Fitting an antibody around a leucine on a DUF4325 domain

One leucine, at the end of a helix, sits in the middle of this binding site, with a serine just before it and a short loop just after. It belongs to a DUF4325 domain-containing protein from Fusobacterium, and the binder is an antibody Fv made of VH and VL chains. The structures and outcomes here all come from computation, so read them as plausible predictions that no experiment has checked.

The target sequence, possibly one domain of the protein: MKIKVFEIIGGQFAVSAEKGKTLYDSIVKNISLGEIPIILDFEGIEMTISTFFNLAYGELFKDYTEEEVEKLVKFENAKEISLSQIKQVKINALKLYRRGVD

The starting antibody: VH: EVQLVESGGGVVQPGRSLRLSCAASGFDISKQAMHWVRQAPGKGPEWVAVINTDDGKTHSADSVKGRFTISRDNSFNTLYLQMNSLGPEDTAVYYCARFTSSLGPDRQLQYEIFWGQGTLVTVSS VL: QSVLTQPPSVSGAPGQRVTISCTGSSSSRRFMKLVHWYQQLPGRAPKLLIFDNDERASGVPDRFSGSKSGTSASLAITGLQTEDEAYYYCQSFDVFKGRLVFGGGTKVTVL

Here is the predicted structure of the unmutated complex.
């Protein structure tokens, strides 16, 4: 399932928690139907911040293991800075939600 | 208008094979993950198999793994289920189904969930 | 064998309230993030009734409602009517096994 992030958040700036929550909701809806992997297409996105990814992606680690999230969600057309933000958000989310829970 | 029409069900003896077909109309079957789901008499639905979009990768339930093969023919917009080594436990109504979503107004996903009317498979000696 | 457990039947008189539970194990909370409900009339395919735990599908009367708490979901029918006599199934997705999962179903009988 390919999700165009630009269409979901309604613009080129992925720079708020609210837009992160909107993308998160789309991800969990697709999981509920088994439309996986979910491919997040960042074509047309000019800017992202870690706050956006904390909500859109980091919150998934509350319910899913690292291995599961890596199978469920893929990224396409993300800039290097966005990929760096995603990696750090994952590290922080694992510390917050998954310590001693596995 | 989305339509899913199953066919190929019938009464067969244990150990035999059947091939089910699902003719899809109103959408391109190659662009959606497609499922088979079965329902034994008096039981809840049981997921059987999925064929994913682009790569054509398939996944099936442990109860049918190695015996059932899901496939599709994009030229005829048709989904298939090849069922081998049938046993009484495979007696069910077989549905093809689409469990999908699309972007609606207000940038909220809307579910597009479609089931066919089903085709009955009875495995009986 | 269903991953989601439902009572096999519930009954009520017209006008009464009935509830249907759908329970996963404690390890199944990943399955229970979003739960959907289907109504299946005799001889028909299931039809989406409630989605995302508590949202009614188009055309579904407001006497149908859903809720979720942890690994348990509930469907409630208030003002029970004779046309509500059907089978009801919950559904989610098992991320660990990569498959759709359904409840065993609940027959609602209107007395």
């Amino acid at each position: 399932m390919k999700i165009k992030v630009f269409e979901i958040i309604g613009g080129q700036f992925a720079v708020s928690a609210e837009k992160g929550k909107t993308l998160y909701d789309s991800i969990v809806k697709n999981i509920s139907l088994g439309e996986i992997p979910i491919i997040l297409d960042f074509e047309g996105i000019e800017m992202t911040i870690s706050t956006f990814f904390n909500l859109a992606y980091g919150e998934l680690f509350k319910d899913y293991t690292e291995e599961e999230v890596e199978k469920l969600v893929k990224f396409e057309n993300a800039k290097e800075i966005s990929l760096s933000q995603i990696k750090q958000v994952k590290i922080n989310a694992l510390k917050l939600y998954r310590r001693g829970v596995d | 208008e989305v339509q899913l029409v199953e066919s190929g069900g019938g009464v067969v003896q244990p150990g035999r094979s059947l091939r089910l077909s699902c003719a899809a109309s109103g959408f391109d079957i190659s662009k959606q993950a497609m499922h088979w789901v079965r329902q034994a008499p008096g039981k809840g639905p049981e997921w059987v198999a999925v064929i994913n979009t682009d790569d054509g990768k398939t996944h099936s339930a442990d109860s049918v793994k190695g015996r059932f093969t899901i496939s599709r023919d994009n030229s005829f917009n048709t989904l298939y289920l090849q069922m081998n080594s049938l046993g009484p436990e495979d007696t069910a109504v077989y549905y093809c189904a689409r469990f999908t979503s699309s972007l609606g107004p207000d940038r909220q996903l809307q579910y597009e969930i479609f089931w066919g009317q089903g085709t009955l498979v009875t495995v009986s000696s | 064998q269903s991953v989601l457990t439902q009572p096999p039947s519930v009954s009520g008189a017209p006008g009464q309230r009935v509830t249907i539970s759908c329970t996963g194990s404690s390890s199944s909370r990943r399955f229970m993030k979003l739960v959907h409900w289907y109504q299946q009339l005799p001889g028909r395919a299931p039809k989406l009734l409630i989605f995302d735990n508590d949202e009614r599908a188009s055309g579904v009367p407001d006497r149908f409602s859903g809720s979720k708490s942890g690994t348990s979901a509930s469907l409630a029918i208030t003002g029970l009517q004779t046309e509500d006599e059907a089978y009801y199934y919950c559904q989610s997705f098992d991320v660990f096994k990569g498959r759709l999962v359904f409840g065993g179903g609940t027959k609602v009988t209107v007395l």

Numbering runs sequentially along each chain. Antibody residues carry a VH or VL label, and unlabelled residues belong to the target.

The leucine is L33, and at the start it is surrounded by VH F99, VH Y111, VH I113 and VL L100. The CDR-H3 loop also reaches along the helix to S26 and across to E7 and G10, while VL covers S32 and a patch around Y64. Each step makes one substitution in the baseline, the best design so far.

The first step is I to L at position 113 of VH, where the isoleucine rests against L33. The variant scores far below the baseline, and no reliable bound arrangement emerges. The two side chains are equally greasy and branch at different points, so shape probably matters here.

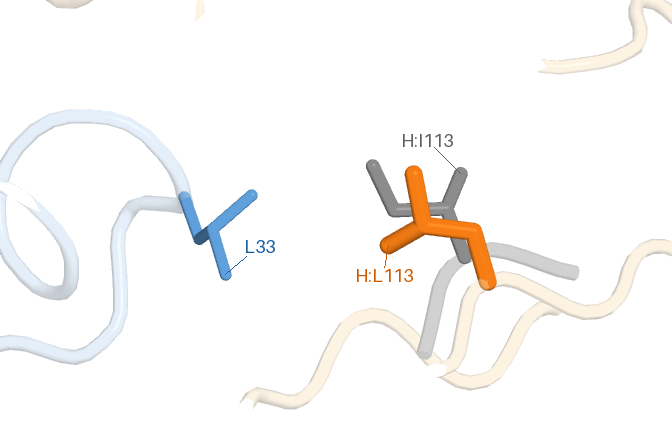
VH I to L at position 113 beside L33, with the old side chain gray, the new one orange and target residues blue. Each close-up shows one of several predicted models, with close polar atoms joined by dashes; a bond that most other predictions lack is treated as absent in the text.

Next is N to Y at position 52 of VH, in CDR-H2, where the asparagine only grazes I36. This scores above the baseline and is carried forward. The tyrosine brushes G34 and I36, while VH S101 loses a hydrogen bond to E35. A larger ring may cover the target's loop better, but such light contacts do not really explain the gain.

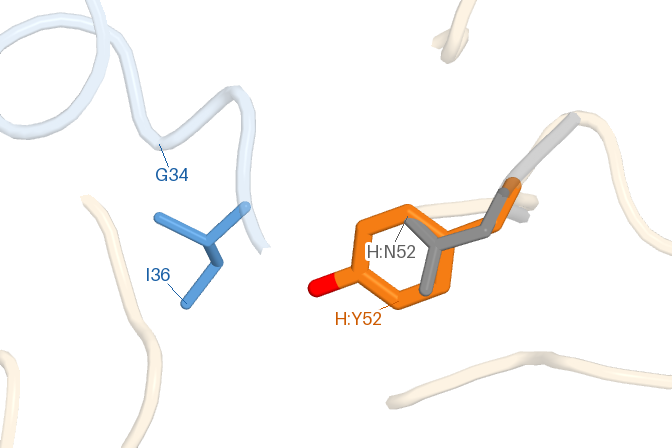
VH N to Y at position 52, with G34 and I36.

VH Y111 lies against K29 and L33 and hydrogen bonds to S32. With Y to I at position 111, the design scores below the baseline. Isoleucine keeps both packing contacts but has no hydroxyl for S32. New contacts appear, from VH T100 to E35 and from VH L109 to I8 and the K29 backbone, yet they apparently cannot make up for the tyrosine.

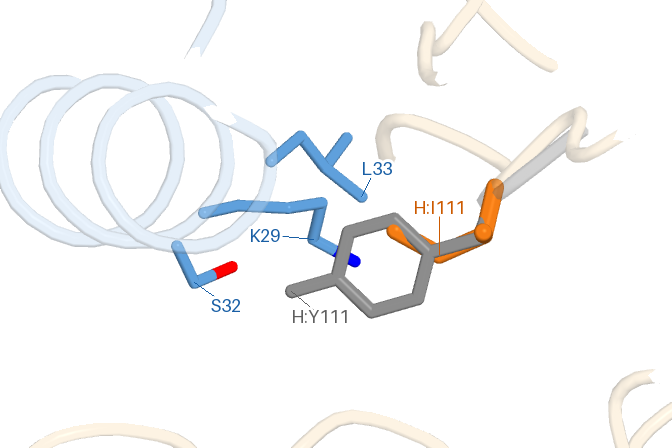
VH Y to I at position 111, with K29, S32 and L33.

Another neighbor of L33 is VH F99, whose ring presses on the leucine. The substitution F to K at position 99 scores far below the baseline, leaving the complex without a dependable model. A charged amine is likely a poor replacement for a ring in these nonpolar surroundings.

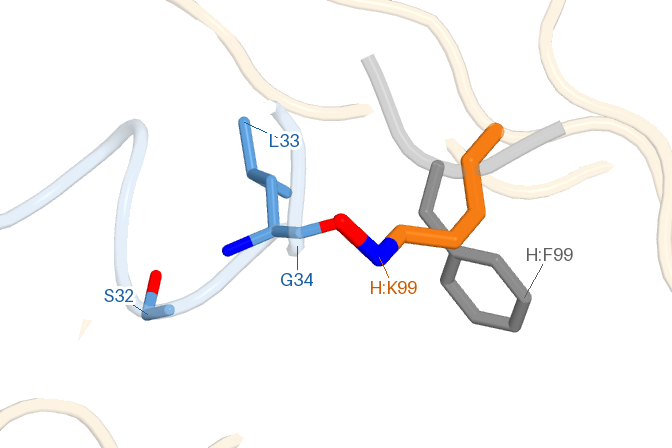
VH F to K at position 99, with S32, L33 and G34.

Further along CDR-H3, VH L109 leans on S26 and K29. Changing L to I at position 109 scores about level with the baseline, which stays in place. Isoleucine meets the same two residues. Elsewhere, VH R107 bonds to the I8 backbone and VL R30 packs against E68, while VH F99 slips off L33. This stretch of helix seems to accept either branched shape.

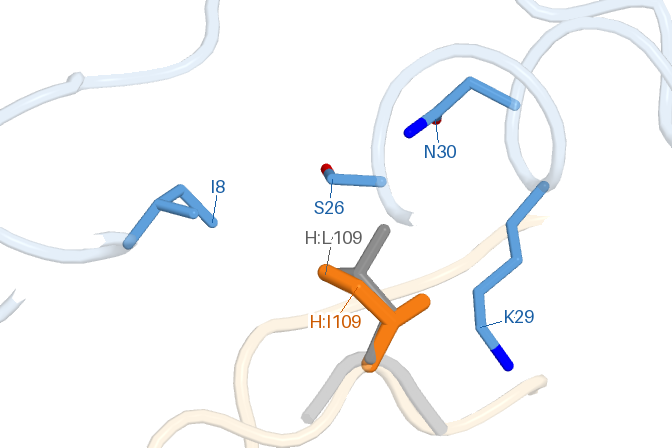
VH L to I at position 109, with I8, S26, K29 and N30.

In CDR-L3, VL F93 spans I31, S32, G34 and I36, where the helix turns into the loop. The step F to L at position 93 scores far below the baseline and yields no convincing placement of the antibody. Leucine is still hydrophobic, but it may lack the broad, flat face needed to bridge this turn.

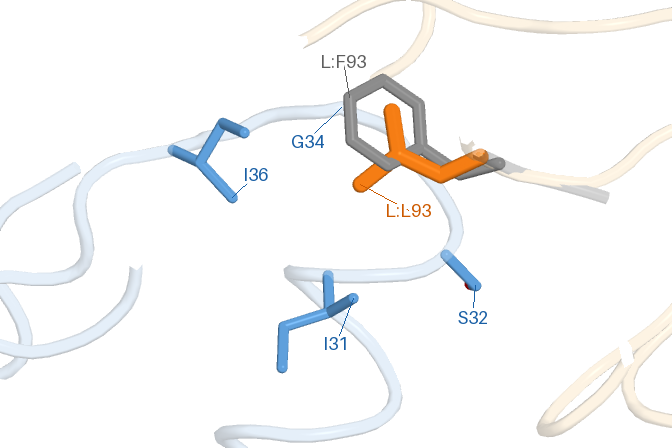
VL F to L at position 93, with I31, S32, G34 and I36.

Back at the VH ring that touches L33, the substitution is F to Q at position 99. It scores far below the baseline, again with no trustworthy binding geometry. Glutamine is neutral, so lysine's charge cannot be the whole story, and the missing ring is the likelier common cause.

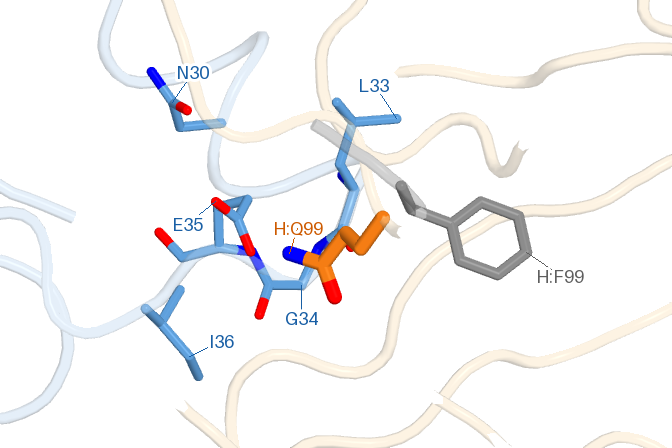
VH F to Q at position 99, laid onto the earlier design's pose, with N30, L33, G34, E35 and I36.

Next door, VH T100 sits against E35. Swapping T to M at position 100 gives a design that scores far below the baseline. Methionine still touches E35, so the contacts offer little explanation. Its longer, nonpolar side chain may fit poorly beside a carboxylate, or it may disturb the shape of CDR-H3.

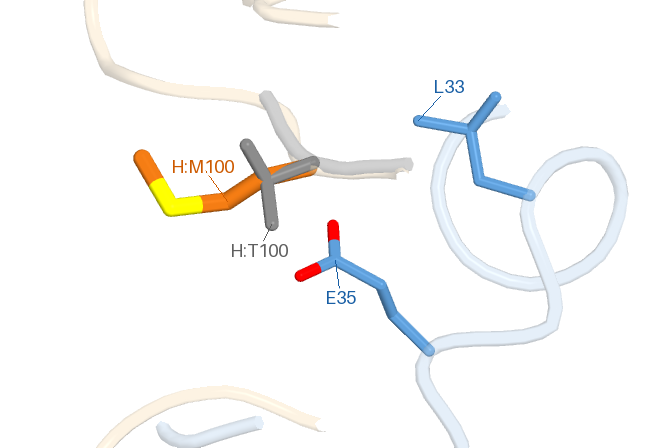
VH T to M at position 100, with L33 and E35.

VH S101 makes a hydrogen bond to N30. After S to D at position 101, the variant scores far below the baseline, and its position on the target is uncertain. Aspartate is somewhat larger and brings a negative charge close to E35, and either feature could be unwelcome.

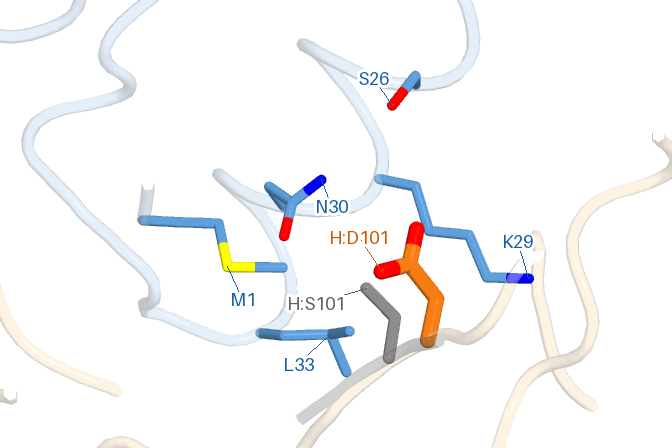
VH S to D at position 101, with M1, S26, K29, N30 and L33.

VH L103 packs against E7, on a separate helix. The substitution L to K at position 103 scores far below the baseline. Although opposite charges might be expected to pair, the lysine hardly reaches E7 and forms no salt bridge. The leucine's nonpolar contact appears to be worth more than a nearby positive charge.

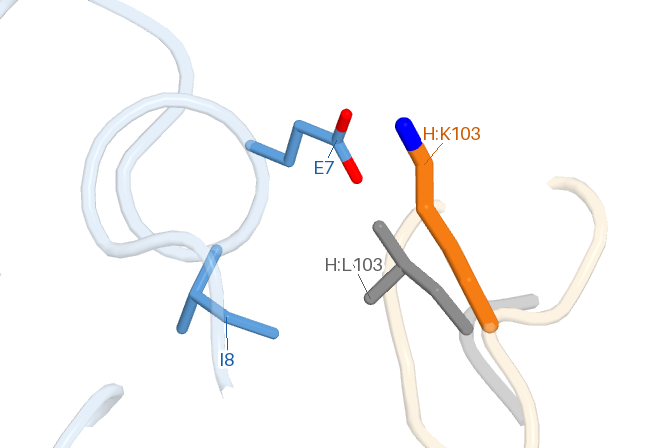
VH L to K at position 103, with E7 and I8.

Returning to the VL ring over I31, S32, G34 and I36, the step is F to N at position 93. The result scores far below the baseline. Asparagine touches S32 and hydrogen bonds to the backbone of S32 and L33, but gives up I31, G34 and I36. VH Y52 gains contacts with G34 and E35, while VH F99, VH S101 and VH L103 lose their holds on L33, N30 and E7. As with leucine, the loss of the ring's wide coverage is the probable cause.

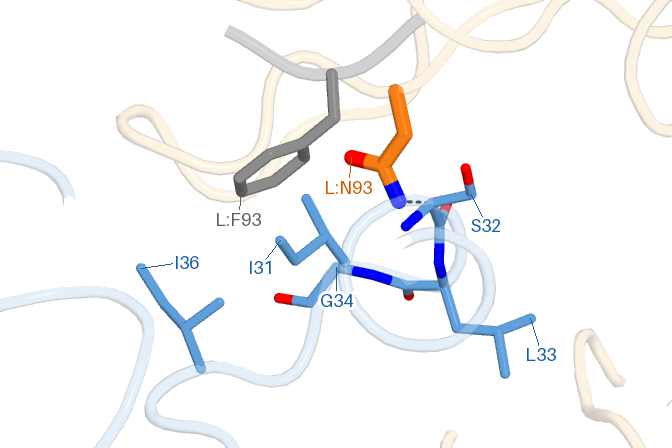
VL F to N at position 93, with I31, S32, L33, G34 and I36.

The VH leucine lying on S26 and K29 now changes, L to P at position 109. This design scores far below the baseline. Proline loses S26 and only skims K29. It has less reach than leucine or isoleucine, and it also restricts the backbone, which may bend the loop away from the helix.

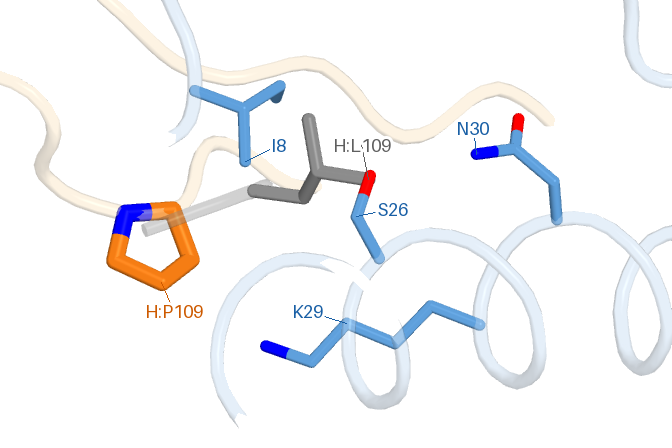
VH L to P at position 109, with I8, S26, K29 and N30.

At the VH serine that bonds to N30, the substitution is S to Q at position 101. It scores far below the baseline, even though glutamine keeps a hydrogen bond to N30, adds one to the S26 backbone and packs against K29 and N30. VL R30 also gains packing on E68, while VH R107 leaves G10. The longer side chain may be pushing the loop out of place, and more contacts do not guarantee a better design.

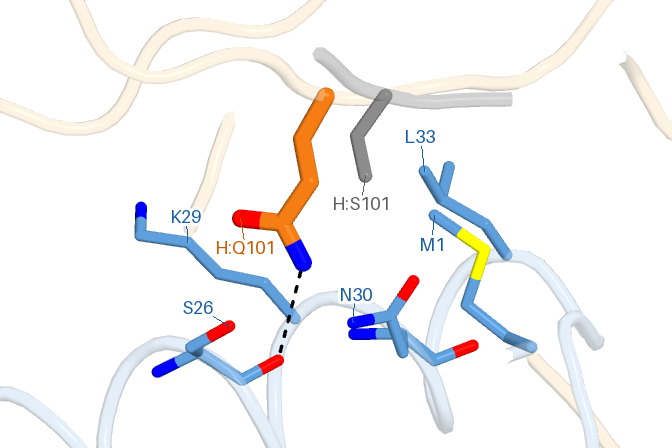
VH S to Q at position 101, with M1, S26, K29, N30 and L33.

Then comes F to G at position 99 of VH, removing the side chain that rests on L33. The design scores far below the baseline, with no credible docked structure. Lysine, glutamine and glycine all point to a need for the ring. Since its contact with L33 disappears harmlessly in the VH I109 variant, the ring may also help by supporting the antibody's own loops.

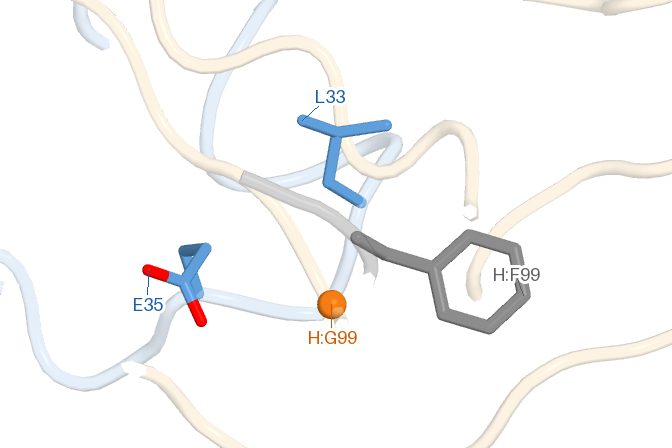
VH F to G at position 99, laid onto the earlier design's pose, with L33 and E35.

In CDR-H1, VH A33 makes only glancing contact with E35. With A to S at position 33, the design scores above the baseline and replaces it, keeping VH Y52. The new hydroxyl hydrogen bonds to E35, and VH R107 gains a bond to the E7 backbone. Serine probably helps by giving the carboxylate a partner while adding very little bulk.

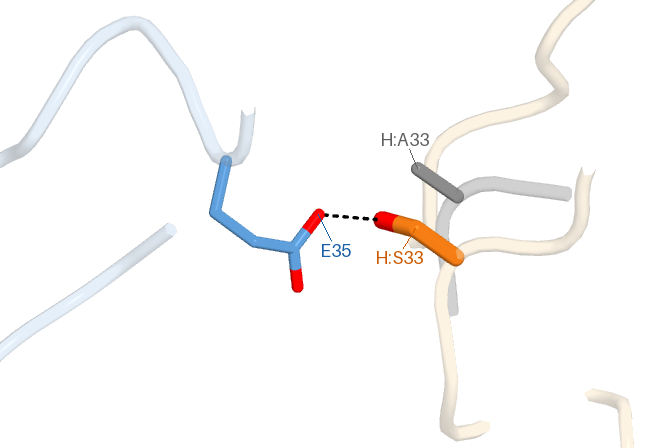
VH A to S at position 33, with E35.

On this baseline, Y to I at position 111 of VH is tried again, replacing the tyrosine that touches K29 and L33 and bonds to S32. It scores far below the baseline. Isoleucine again keeps the packing and loses the hydrogen bond, this time with no gains elsewhere. Both attempts suggest that the tyrosine matters, though they cannot separate its hydroxyl from its ring.

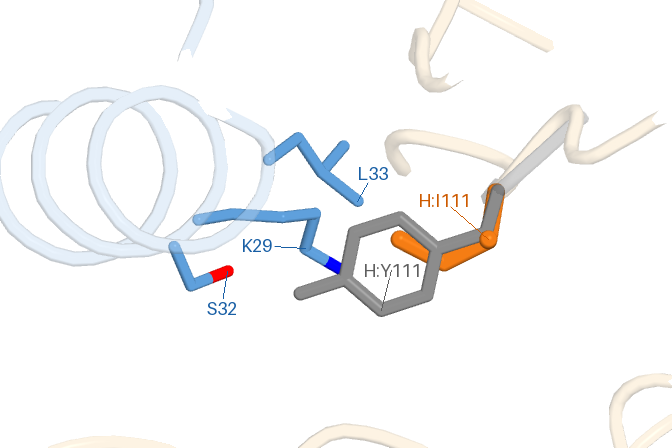
VH Y to I at position 111, with K29, S32 and L33.

The VH leucine against E7 is next, with L to Q at position 103. This one scores below the baseline. Glutamine trades the packing for a hydrogen bond to the E7 backbone. The setback is smaller than with lysine, though on a different baseline, and both results suggest that nonpolar packing suits this spot.

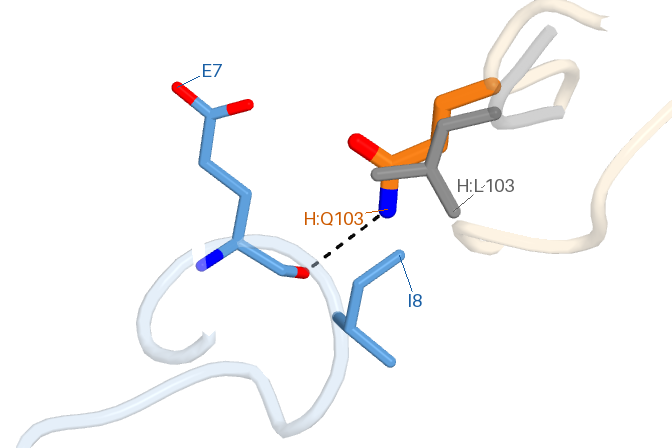
VH L to Q at position 103, with E7 and I8.

In the current baseline, VH S101 only lightly touches N30 and L33. The substitution S to V at position 101 scores roughly even with the baseline and is not kept. Valine packs against K29 and N30. VH H35 bonds to E35, VH R107 bonds to the I8 backbone and VH L109 reaches D25, but the contacts of VH L103 with E7, VH R107 with G10 and VH I113 with L33 are lost. Set beside aspartate and glutamine, valine suggests that this position tolerates small, uncharged side chains.

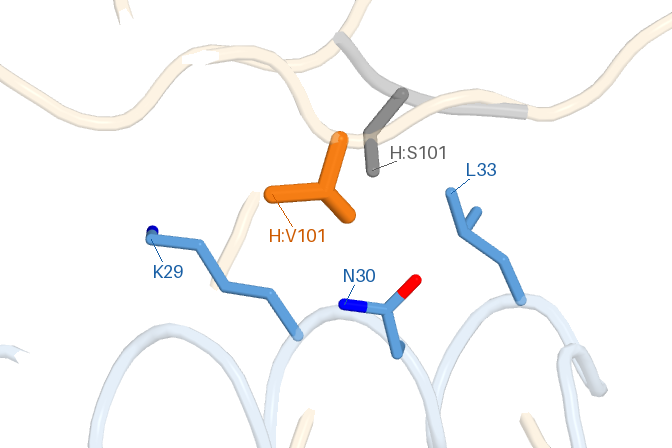
VH S to V at position 101, with K29, N30 and L33.

The best design carries two VH substitutions, N to Y at position 52 and A to S at position 33. It scores far above the starting antibody, and its interface is predicted with confidence.

Its sequence: VH: EVQLVESGGGVVQPGRSLRLSCAASGFDISKQSMHWVRQAPGKGPEWVAVIYTDDGKTHSADSVKGRFTISRDNSFNTLYLQMNSLGPEDTAVYYCARFTSSLGPDRQLQYEIFWGQGTLVTVSS VL: QSVLTQPPSVSGAPGQRVTISCTGSSSSRRFMKLVHWYQQLPGRAPKLLIFDNDERASGVPDRFSGSKSGTSASLAITGLQTEDEAYYYCQSFDVFKGRLVFGGGTKVTVL

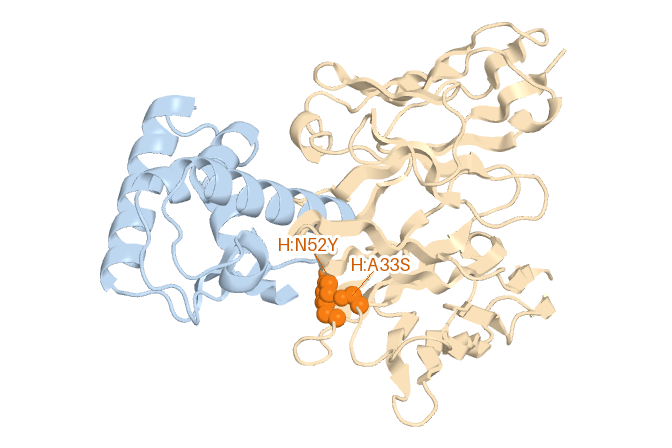
The whole final complex, with the target pale blue, the binder pale orange and the side chains that differ from the start as orange spheres.

The predictions favor a binder that encloses L33 and the end of its helix with well-fitted hydrophobic side chains. That means aromatic rings at VH F99 and VL F93, isoleucine at VH position 113, and a tyrosine at VH position 111 that can both pack and hydrogen bond to S32. Around this core, they favor leucine at VH position 103 against E7, leucine or isoleucine at VH position 109 along the helix, and a small neutral residue at VH position 101. The target's loop appears to suit serine at VH position 33, threonine at 100 and, for less clear reasons, tyrosine at 52.

VL supplies further modelled contacts that no step tests. VL H36 and VL Q91 hydrogen bond to S32, and VL L34, VL V95 and VL L100 add nonpolar packing. Salt bridges join VL R30 to E68, VL K33 to D63 and VL D52 to K29.

On this evidence, the changes to avoid are removing the core rings, trading nonpolar packing for polar side chains, putting long or acidic residues at VH positions 100 and 101 of the kinds tried here, and placing proline at VH position 109.